# Binder design against a Basidiomycota ADP-ribose 1''-phosphate phosphatase

Target sequence: MADDHTSDQTDSTPVASEVQQHAVGGGAPDTTESLEPTKRASLSEKIEVWQGDITTLDVDVIVNAANNRLLGGAGVDGAIHRAAGPELKKECKTLGGCETGNAKITKGYNLPASHVIHAVGPIYDSDEVERVAKLLQSCYGVSLRLAVEAGLKSIAFPSISTGIYGYPIEDATPIALKTTREFLESEKGAHLDKVIFCVFSDEDKRVYEMLTPEYFPKHIEPVDTSHEAQKGEVVQESSPEATPDVTQQTAPSES

Starting binder sequence: QISPERLAFLFELLEVFKEKEERKQERKGPNGEFDKEEALEELEKFLKKYVKDPEEIEFVMNYVQ

Computed backbone of the complex, before any changes:
Amino acid sequence: MADDHTSDQTDSTPVASEVQQHAVGGGAPDTTESLEPTKRASLSEKIEVWQGDITTLDVDVIVNAANNRLLGGAGVDGAIHRAAGPELKKECKTLGGCETGNAKITKGYNLPASHVIHAVGPIYDSDEVERVAKLLQSCYGVSLRLAVEAGLKSIAFPSISTGIYGYPIEDATPIALKTTREFLESEKGAHLDKVIFCVFSDEDKRVYEMLTPEYFPKHIEPVDTSHEAQKGEVVQESSPEATPDVTQQTAPSES
Amino acid sequence: QISPERLAFLFELLEVFKEKEERKQERKGPNGEFDKEEALEELEKFLKKYVKDPEEIEFVMNYVQ
């Protein structure tokens, strides 16, 4: 009897105890805060919605939509295991399963990605919307943290729980986007360079593309560059920065 | 014939349905009645959301009986 996971019941700590794994390579704080207004808009530069086969992506880590046993399944789970080869399942057996809302990291083996994060999303239940929303949020949050703690800089997510687990795409997508935005705004998130949301269907792509600007607005060149550049800037900067925070000084570009 | 990939899909669907049924039964409380005929009808409806091939649906329905 392989009761290798019998003594392990604390899925909530597997990542925390690995802080000493010395993923220190990404630790240098970035001193670009003085560019924050432009750099906050640049968070959208870290995000991509991409339709295709996640197993082909050449990123540091792909996330698997796993089940609690971590031993493979249908959909993207099966595709990841087939593309990675049988050693992935051998490593997954040593993990002892994973609770819903949590995730565990493995090597990627024959995948272009060097690692896989196996996240176990909730099965949707319309009678327990708050519970499943917190579990889904945790899948994204734990996965992002695991990637940074392993020193990885690019991650691709499937749409967790929106397949046969039944999470409506229009409800799951805001959770994925908001959780990712909040992580990227955090100190740990500064170490990530790229987050790809890999979608399968045209409908999922449409929903992600429709909602992404709410969470990752792209900066748009100020309209004044189109007309006032022709003519001179008699116009003053009437401080449309509007809000404010912008200690951004007006026309930094007068240089 | 049902490929290994389709079998994995069908069994994962069944596991999802079983969890949904367990939560439904928990909400009924300890005295809640389990109605097997209703559960089988709900399973078939659930399978039809994700499976178009009637032979695959029949396979699962026979497997659970």

All structures and outcomes here are model predictions, so experiments might show different effects on binding.

## Glu15→Pro

What happens when the binder's Glu15 becomes proline?

The modelled interface deteriorates sharply. Glu15, in the binder's first helix, only grazes the target's Arg69. Proline makes no lasting contact, and the binder settles differently on the target. Proline lacks the backbone NH that a helix needs for hydrogen bonding, so distortion of the helix is the likely cause. The starting design remains the template, the running best on which each candidate is built.

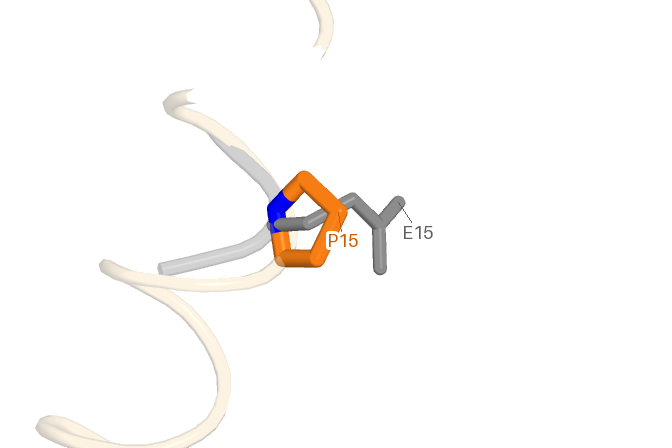
Glu15→Pro, with the old binder overlaid on the new pose, the old side chain gray and the new one orange; target residues, blue in these close-ups, are too distant to appear here. Here and below, any dashes link polar atoms that lie close in one sampled model; the text counts only contacts that most of the models share.

## Phe9→Leu

How does leucine compare with phenylalanine at binder position 9?

Phe9→Leu is predicted to boost binding. Both side chains reach from the first helix to Ala74 and Ile164, nonpolar residues in the target's loops. Since the partners are the same, the smaller, more flexible leucine probably just fits them better. This candidate becomes the template.

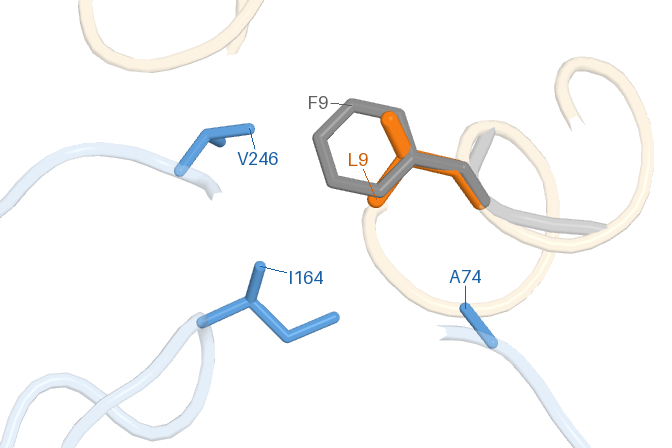
Phe9→Leu beside the target's Ala74, Ile164 and Val246, with the old binder overlaid on the new pose.

## Tyr50→Leu

Does leucine suit position 50, in the binder's second helix?

Tyr50→Leu brings a large predicted loss. Tyrosine rests against the target's Ile164 and Val246, whereas leucine keeps only Val246. The shorter side chain may be a poor substitute for a broad, flat ring here. The template keeps Tyr50.

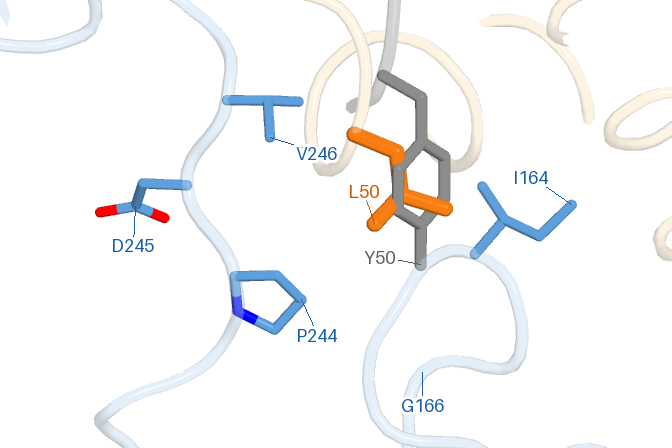
Tyr50→Leu among target residues including Ile164, Gly166 and Val246.

## Val16→Tyr and Glu19→Leu

What comes of pairing Val16→Tyr with Glu19→Leu?

The candidate ranks far lower and is dropped. In the template's first helix, Val16 nestles among the target's Ile123, Ile164 and Tyr165, and Glu19 leans on Ile123. With both replaced, the binder can no longer be placed reliably. Tyrosine may be too large for the space valine fills, though the two changes cannot be judged separately.

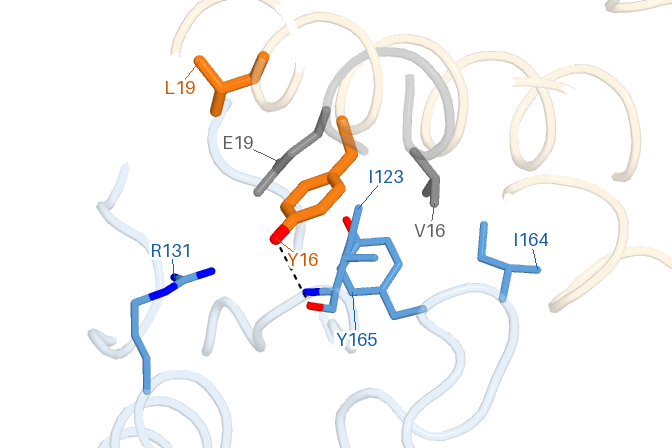
Val16→Tyr and Glu19→Leu with the target's Ile123, Arg131, Ile164 and Tyr165.

## Glu5→Lys and Leu13→Phe

How does the binder fare with lysine at 5 and phenylalanine at 13?

Together they are predicted to diminish binding greatly, and neither is kept. Glu5, early in the first helix, only brushes the target's Arg82, while Leu13 lies against the target's Ile164. The candidate has no dependable binding position, so its contacts are unknown. A rigid ring crowding Ile164 is one plausible cause, but the lysine could contribute.

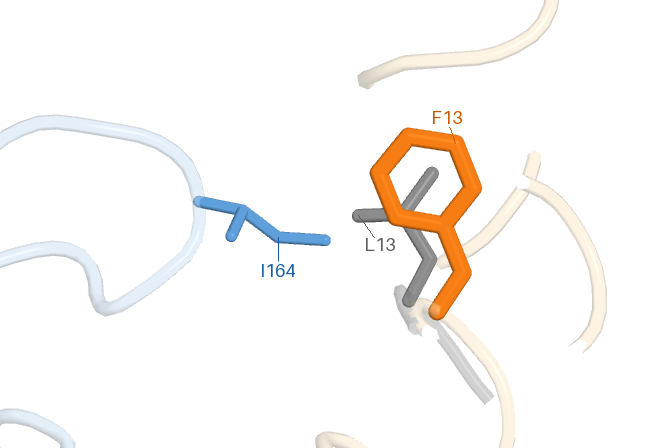
Leu13→Phe next to the target's Ile164.

## Leu9→Ala

What if the binder's Leu9 shrinks to alanine?

A large predicted loss follows. Alanine hardly reaches the target's Ala74 and Ile164, both of which leucine covers, and the binder's Tyr50 also loses its hold on Ile164. Position 9 seems to need enough nonpolar bulk to fill this spot and support the packing nearby. Leu9 stays.

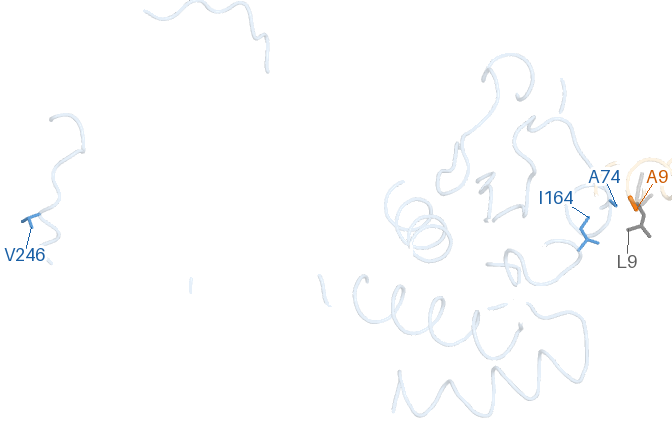
Leu9→Ala near the target's Ala74, Ile164 and Val246.

## Arg23→His and Arg27→Glu

What is the effect of swapping two first-helix arginines for histidine and glutamate?

The modelled interface deteriorates severely with Arg23→His and Arg27→Glu. In the template, Arg23 lies against the target's Arg131 despite their matching charges, and Arg27 forms salt bridges with the target's Asp125, Asp127 and Glu128. The candidate's placement is too uncertain to read. Glutamate facing that acidic loop would turn attraction into repulsion, a likely cause, although histidine's share is unknown. Both arginines are retained.

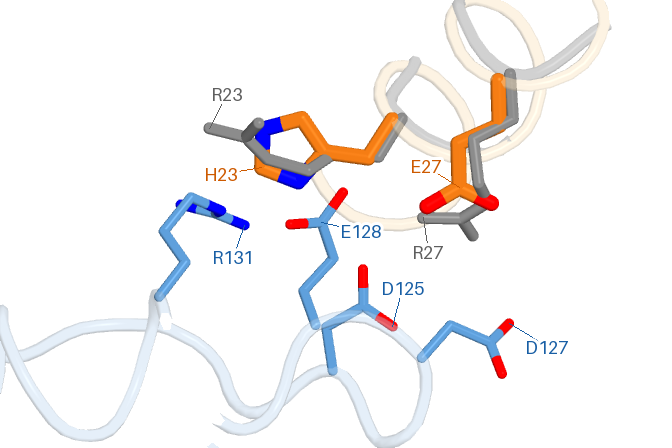
Arg23→His and Arg27→Glu with the target's Asp125, Asp127, Glu128 and Arg131.

## Leu9→Phe and Tyr50→His

Where does a candidate with Leu9→Phe and Tyr50→His stand?

It ranks lower, leaving the template as it is. Phe9 meets the target's Ala74 and Ile164 just as leucine does. His50 merely skims the target's Gly163 and Ile164, in place of tyrosine's packing with Ile164 and Val246. The smaller, more polar ring may cost something, but Phe9 has already ranked below Leu9 and could account for the loss.

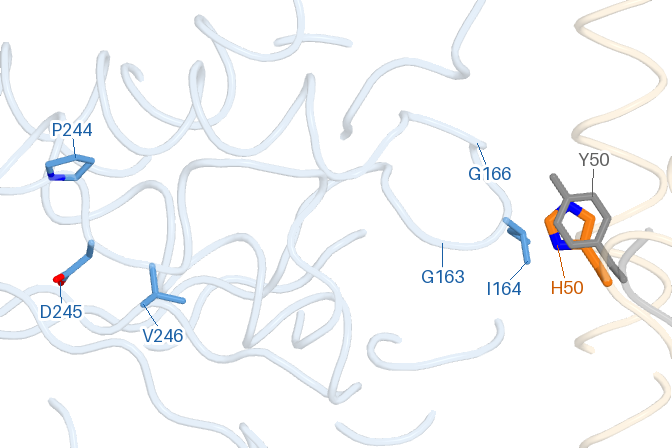
Tyr50→His among target residues including Gly163, Ile164 and Val246.

## Leu13→Ala and Glu22→Ala

What do alanines at binder positions 13 and 22 do?

The pair gives a predicted loss and is set aside. Position 22 has no regular partner on the target in either form. Ala13 still touches the target's Ile164, but the binder's Leu9 and Glu12 lose contact with that residue while its Phe46 moves in. This rearrangement suggests that Leu13 helps organize the packing, though an effect of Ala22 cannot be excluded.

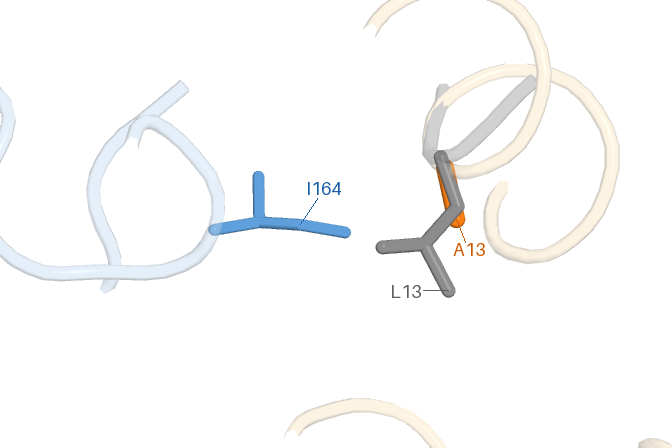
Leu13→Ala beside the target's Ile164.

## Leu9→Phe and Tyr50→Phe

How does phenylalanine at both 9 and 50 affect the binder?

This combination is predicted to diminish binding. Phe9 again meets the target's Ala74 and Ile164. Phe50, lacking tyrosine's hydroxyl, holds on to Ile164 but lets go of the target's Val246. Because the less favored Phe9 comes with it, the result says little about the hydroxyl's value. The template keeps Leu9 and Tyr50.

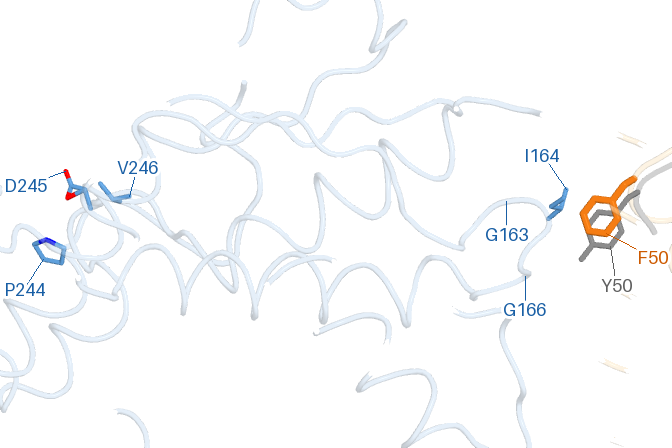
Tyr50→Phe among target residues including Ile164, Asp245 and Val246.

## Glu19→Val and Glu21→Leu

What happens when Glu19→Val and Glu21→Leu remove two charges from the first helix?

The modelled interface improves. Val19 takes over glutamate's contact with the target's Ile123, while position 21 stays clear of the target. The binder's Arg23 gains a hydrogen bond to the Ile123 backbone, and its Lys20 stops leaning on that residue. A nonpolar valine plausibly suits isoleucine better than a charged side chain does, but neither change is tested alone. Both enter the template.

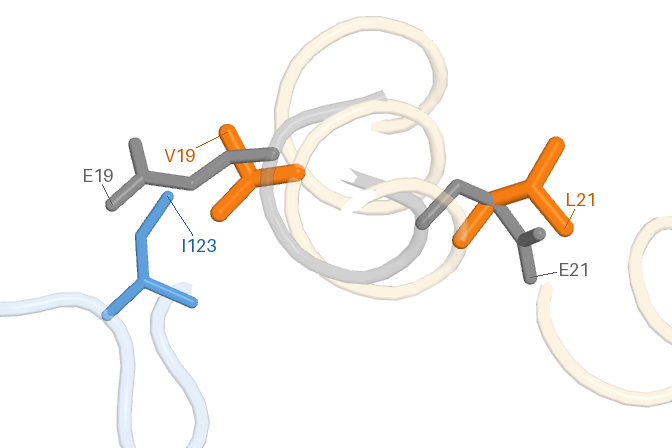
Glu19→Val and Glu21→Leu, shown with the target's Ile123.

## Lys18→Leu

Does replacing the binder's Lys18 with leucine matter?

The ranking is essentially unchanged. Neither side chain at this first-helix position engages the target consistently, which probably explains the tolerance. The binder's Arg23 picks up side-chain packing with the target's Ile123, to no clear benefit. The template keeps Lys18.

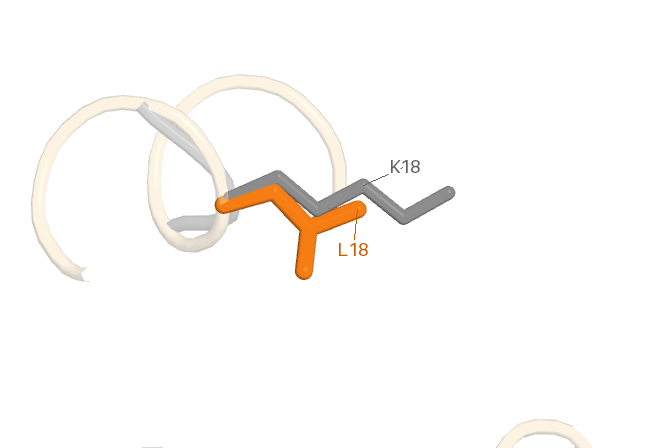
Lys18→Leu, with no target residue near enough to be drawn.

## Glu5→Arg and Phe11→Tyr

What do Glu5→Arg and Phe11→Tyr do together?

Predicted binding stays about level, and the pair is not adopted. Arg5 lies along the target's Arg82, which glutamate only brushes, adding contact but bringing positive charges together. Tyr11 grazes the target's Arg69, where phenylalanine has no lasting partner. The binder's Glu12 also comes near the target's similarly charged Asp77. Added contact and repulsion may roughly cancel.

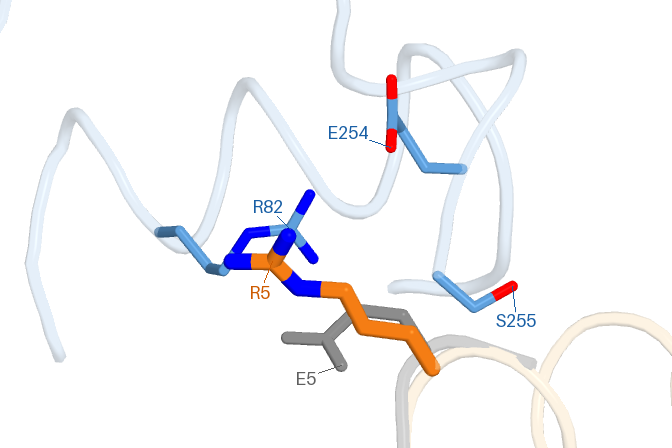
Glu5→Arg with the target's Arg82, Glu254 and Ser255.

## Leu9→His and Val16→Met

How does the binder respond to histidine at 9 and methionine at 16?

The candidate ranks far below the template and is discarded. Leu9 normally covers the target's Ala74 and Ile164, and Val16 fits among its Ile123, Ile164 and Tyr165. After the changes, no reliable arrangement of the complex emerges. A polar ring in one largely nonpolar spot and a longer chain in the other could each be responsible.

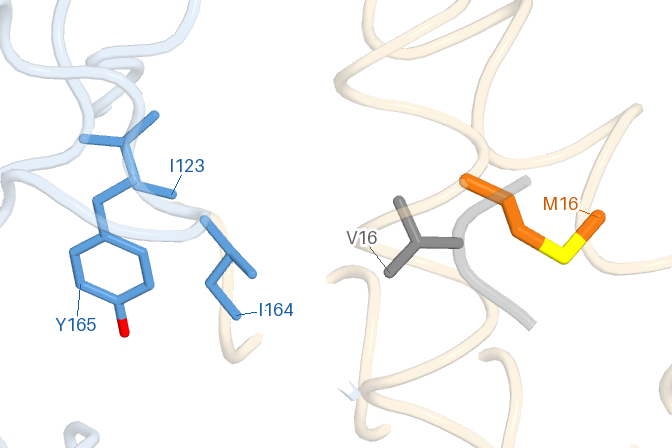
Val16→Met with the target's Ile123, Ile164 and Tyr165.

## Arg23→Trp and Tyr50→His

What follows from combining Arg23→Trp with Tyr50→His?

The result is a predicted loss, so the template stands. Arg23 hydrogen-bonds to the backbone of the target's Ile123 and Tyr124 and forms a salt bridge with its Asp125. Tryptophan lies against the same residues without those polar links. Meanwhile, His50 gives up tyrosine's contact with the target's Ile164. Either change may matter.

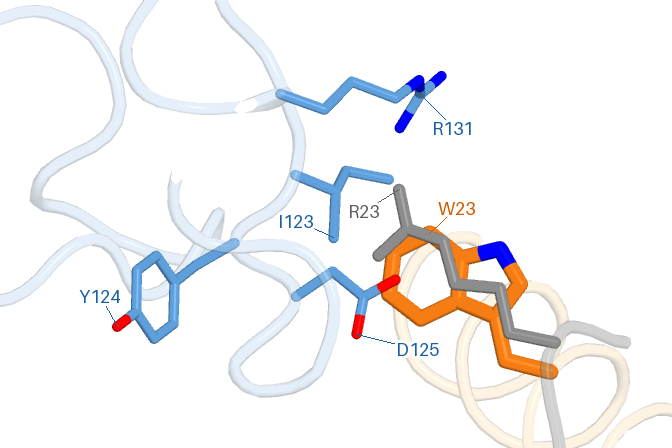
Arg23→Trp with the target's Ile123, Tyr124, Asp125 and Arg131.

## Glu12→Phe and Val19→Trp

What is the outcome with phenylalanine at binder position 12 and tryptophan at 19?

These changes are predicted to diminish binding drastically and are not kept. Glu12 hydrogen-bonds to the backbone of the target's Ala74 and touches its Ile164, while Val19 rests on its Ile123. With the rings in place, the binder's position becomes uncertain. Phenylalanine's side chain cannot make that hydrogen bond, and either ring may be too bulky.

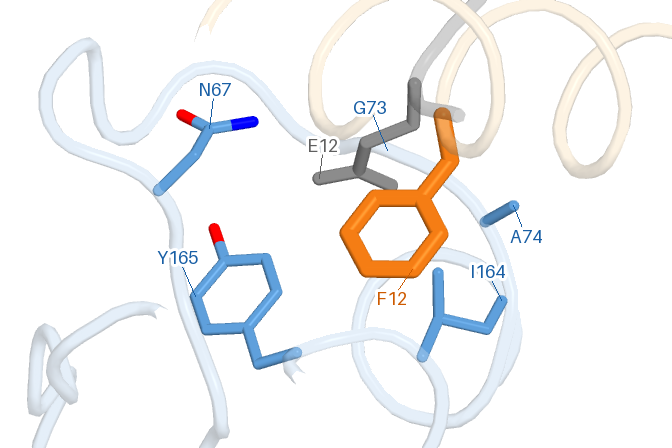
Glu12→Phe among target residues including Asn67, Ala74 and Ile164.

## Glu5→Arg and Ala8→Thr

How does Glu5→Arg fare alongside Ala8→Thr?

The pair delivers a predicted gain and joins the template. Thr8, in the first helix, sits against the target's Gly73 and Ala74, which alanine scarcely reaches. Arg5 again lies along the target's Arg82, and the binder's Arg23 adds packing with the target's Ile123. Since Arg5 brings no gain when paired with Tyr11, threonine's fuller contact is the likelier source, though it is never tested alone.

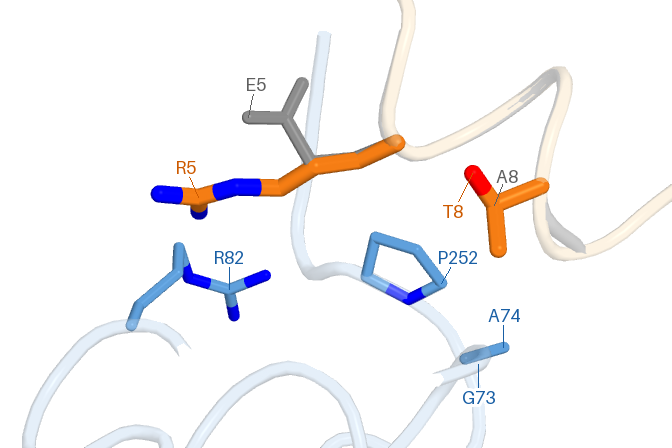
Glu5→Arg and Ala8→Thr with the target's Gly73, Ala74, Arg82 and Pro252, the old binder overlaid on the new pose.

## Leu9→Phe and Glu12→Arg

What happens when Leu9→Phe accompanies Glu12→Arg?

The modelled interface deteriorates markedly, and both changes are rejected. Phe9 keeps leucine's partners. Glu12, despite the target's Asp77 nearby, hydrogen-bonds to the target's Asn67 and the backbone of its Ala74. Arginine still touches Ala74 but loses those bonds and approaches the target's positive Arg69. The binder's Arg23 also loses its packing with the target's Ile123. Phe9 is associated with smaller losses elsewhere, so Arg12 probably adds to the damage.

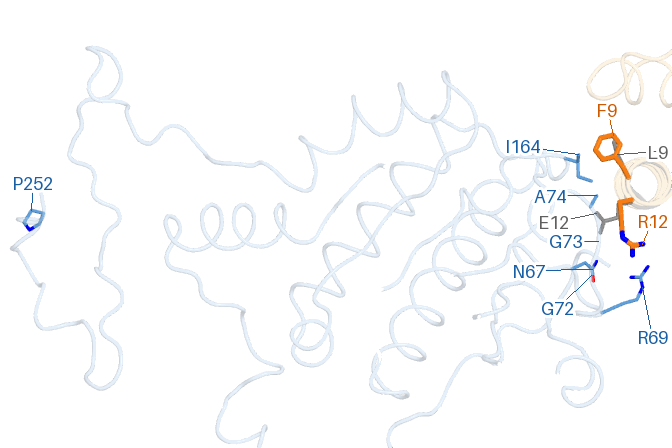
Leu9→Phe and Glu12→Arg among target residues including Asn67, Arg69, Ala74 and Ile164.

## The best design

The best design overall carries Glu5→Arg, Ala8→Thr, Phe9→Leu, Glu19→Val and Glu21→Leu. It ranks far higher than the starting binder, and its interface is predicted with confidence.

Final binder sequence: QISPRRLTLLFELLEVFKVKLERKQERKGPNGEFDKEEALEELEKFLKKYVKDPEEIEFVMNYVQ

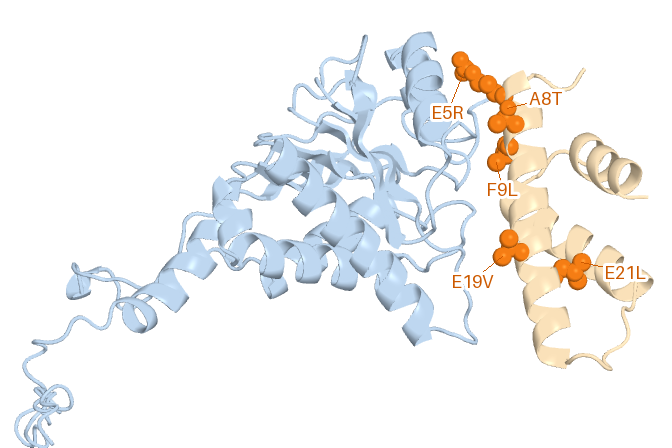
The whole final complex, with the target pale blue, the binder pale orange and the side chains that differ from the start as orange spheres.

## What does this target want from a binder?

The predictions favor an unbroken first helix that lays modest nonpolar side chains against the target's loops. The binder's Leu9, Leu13 and Val16, joined by Tyr50 from the second helix, surround the target's Ile164, and Val16 and Val19 meet its Ile123. Leucine outranks both phenylalanine and alanine at position 9, and no candidate replacing Tyr50 matches its template.

Polar contacts flank this core. The favored binder has Thr8 against the target's Gly73 and Ala74, and Glu12 bonded to the target's Asn67 and Ala74 backbone. Farther along, its Lys20 and Arg23 bond to the backbone around the target's Tyr124, while its Arg23 and Arg27 supply positive charge to the acidic loop around Asp125.

The clearest things to avoid, according to the predictions, are proline at binder position 15, alanine at 9 and leucine at 50. Large rings at 12, 13, 16 or 19 and charge reversals at 12 or 27 are also disfavored, though that evidence comes only from paired changes.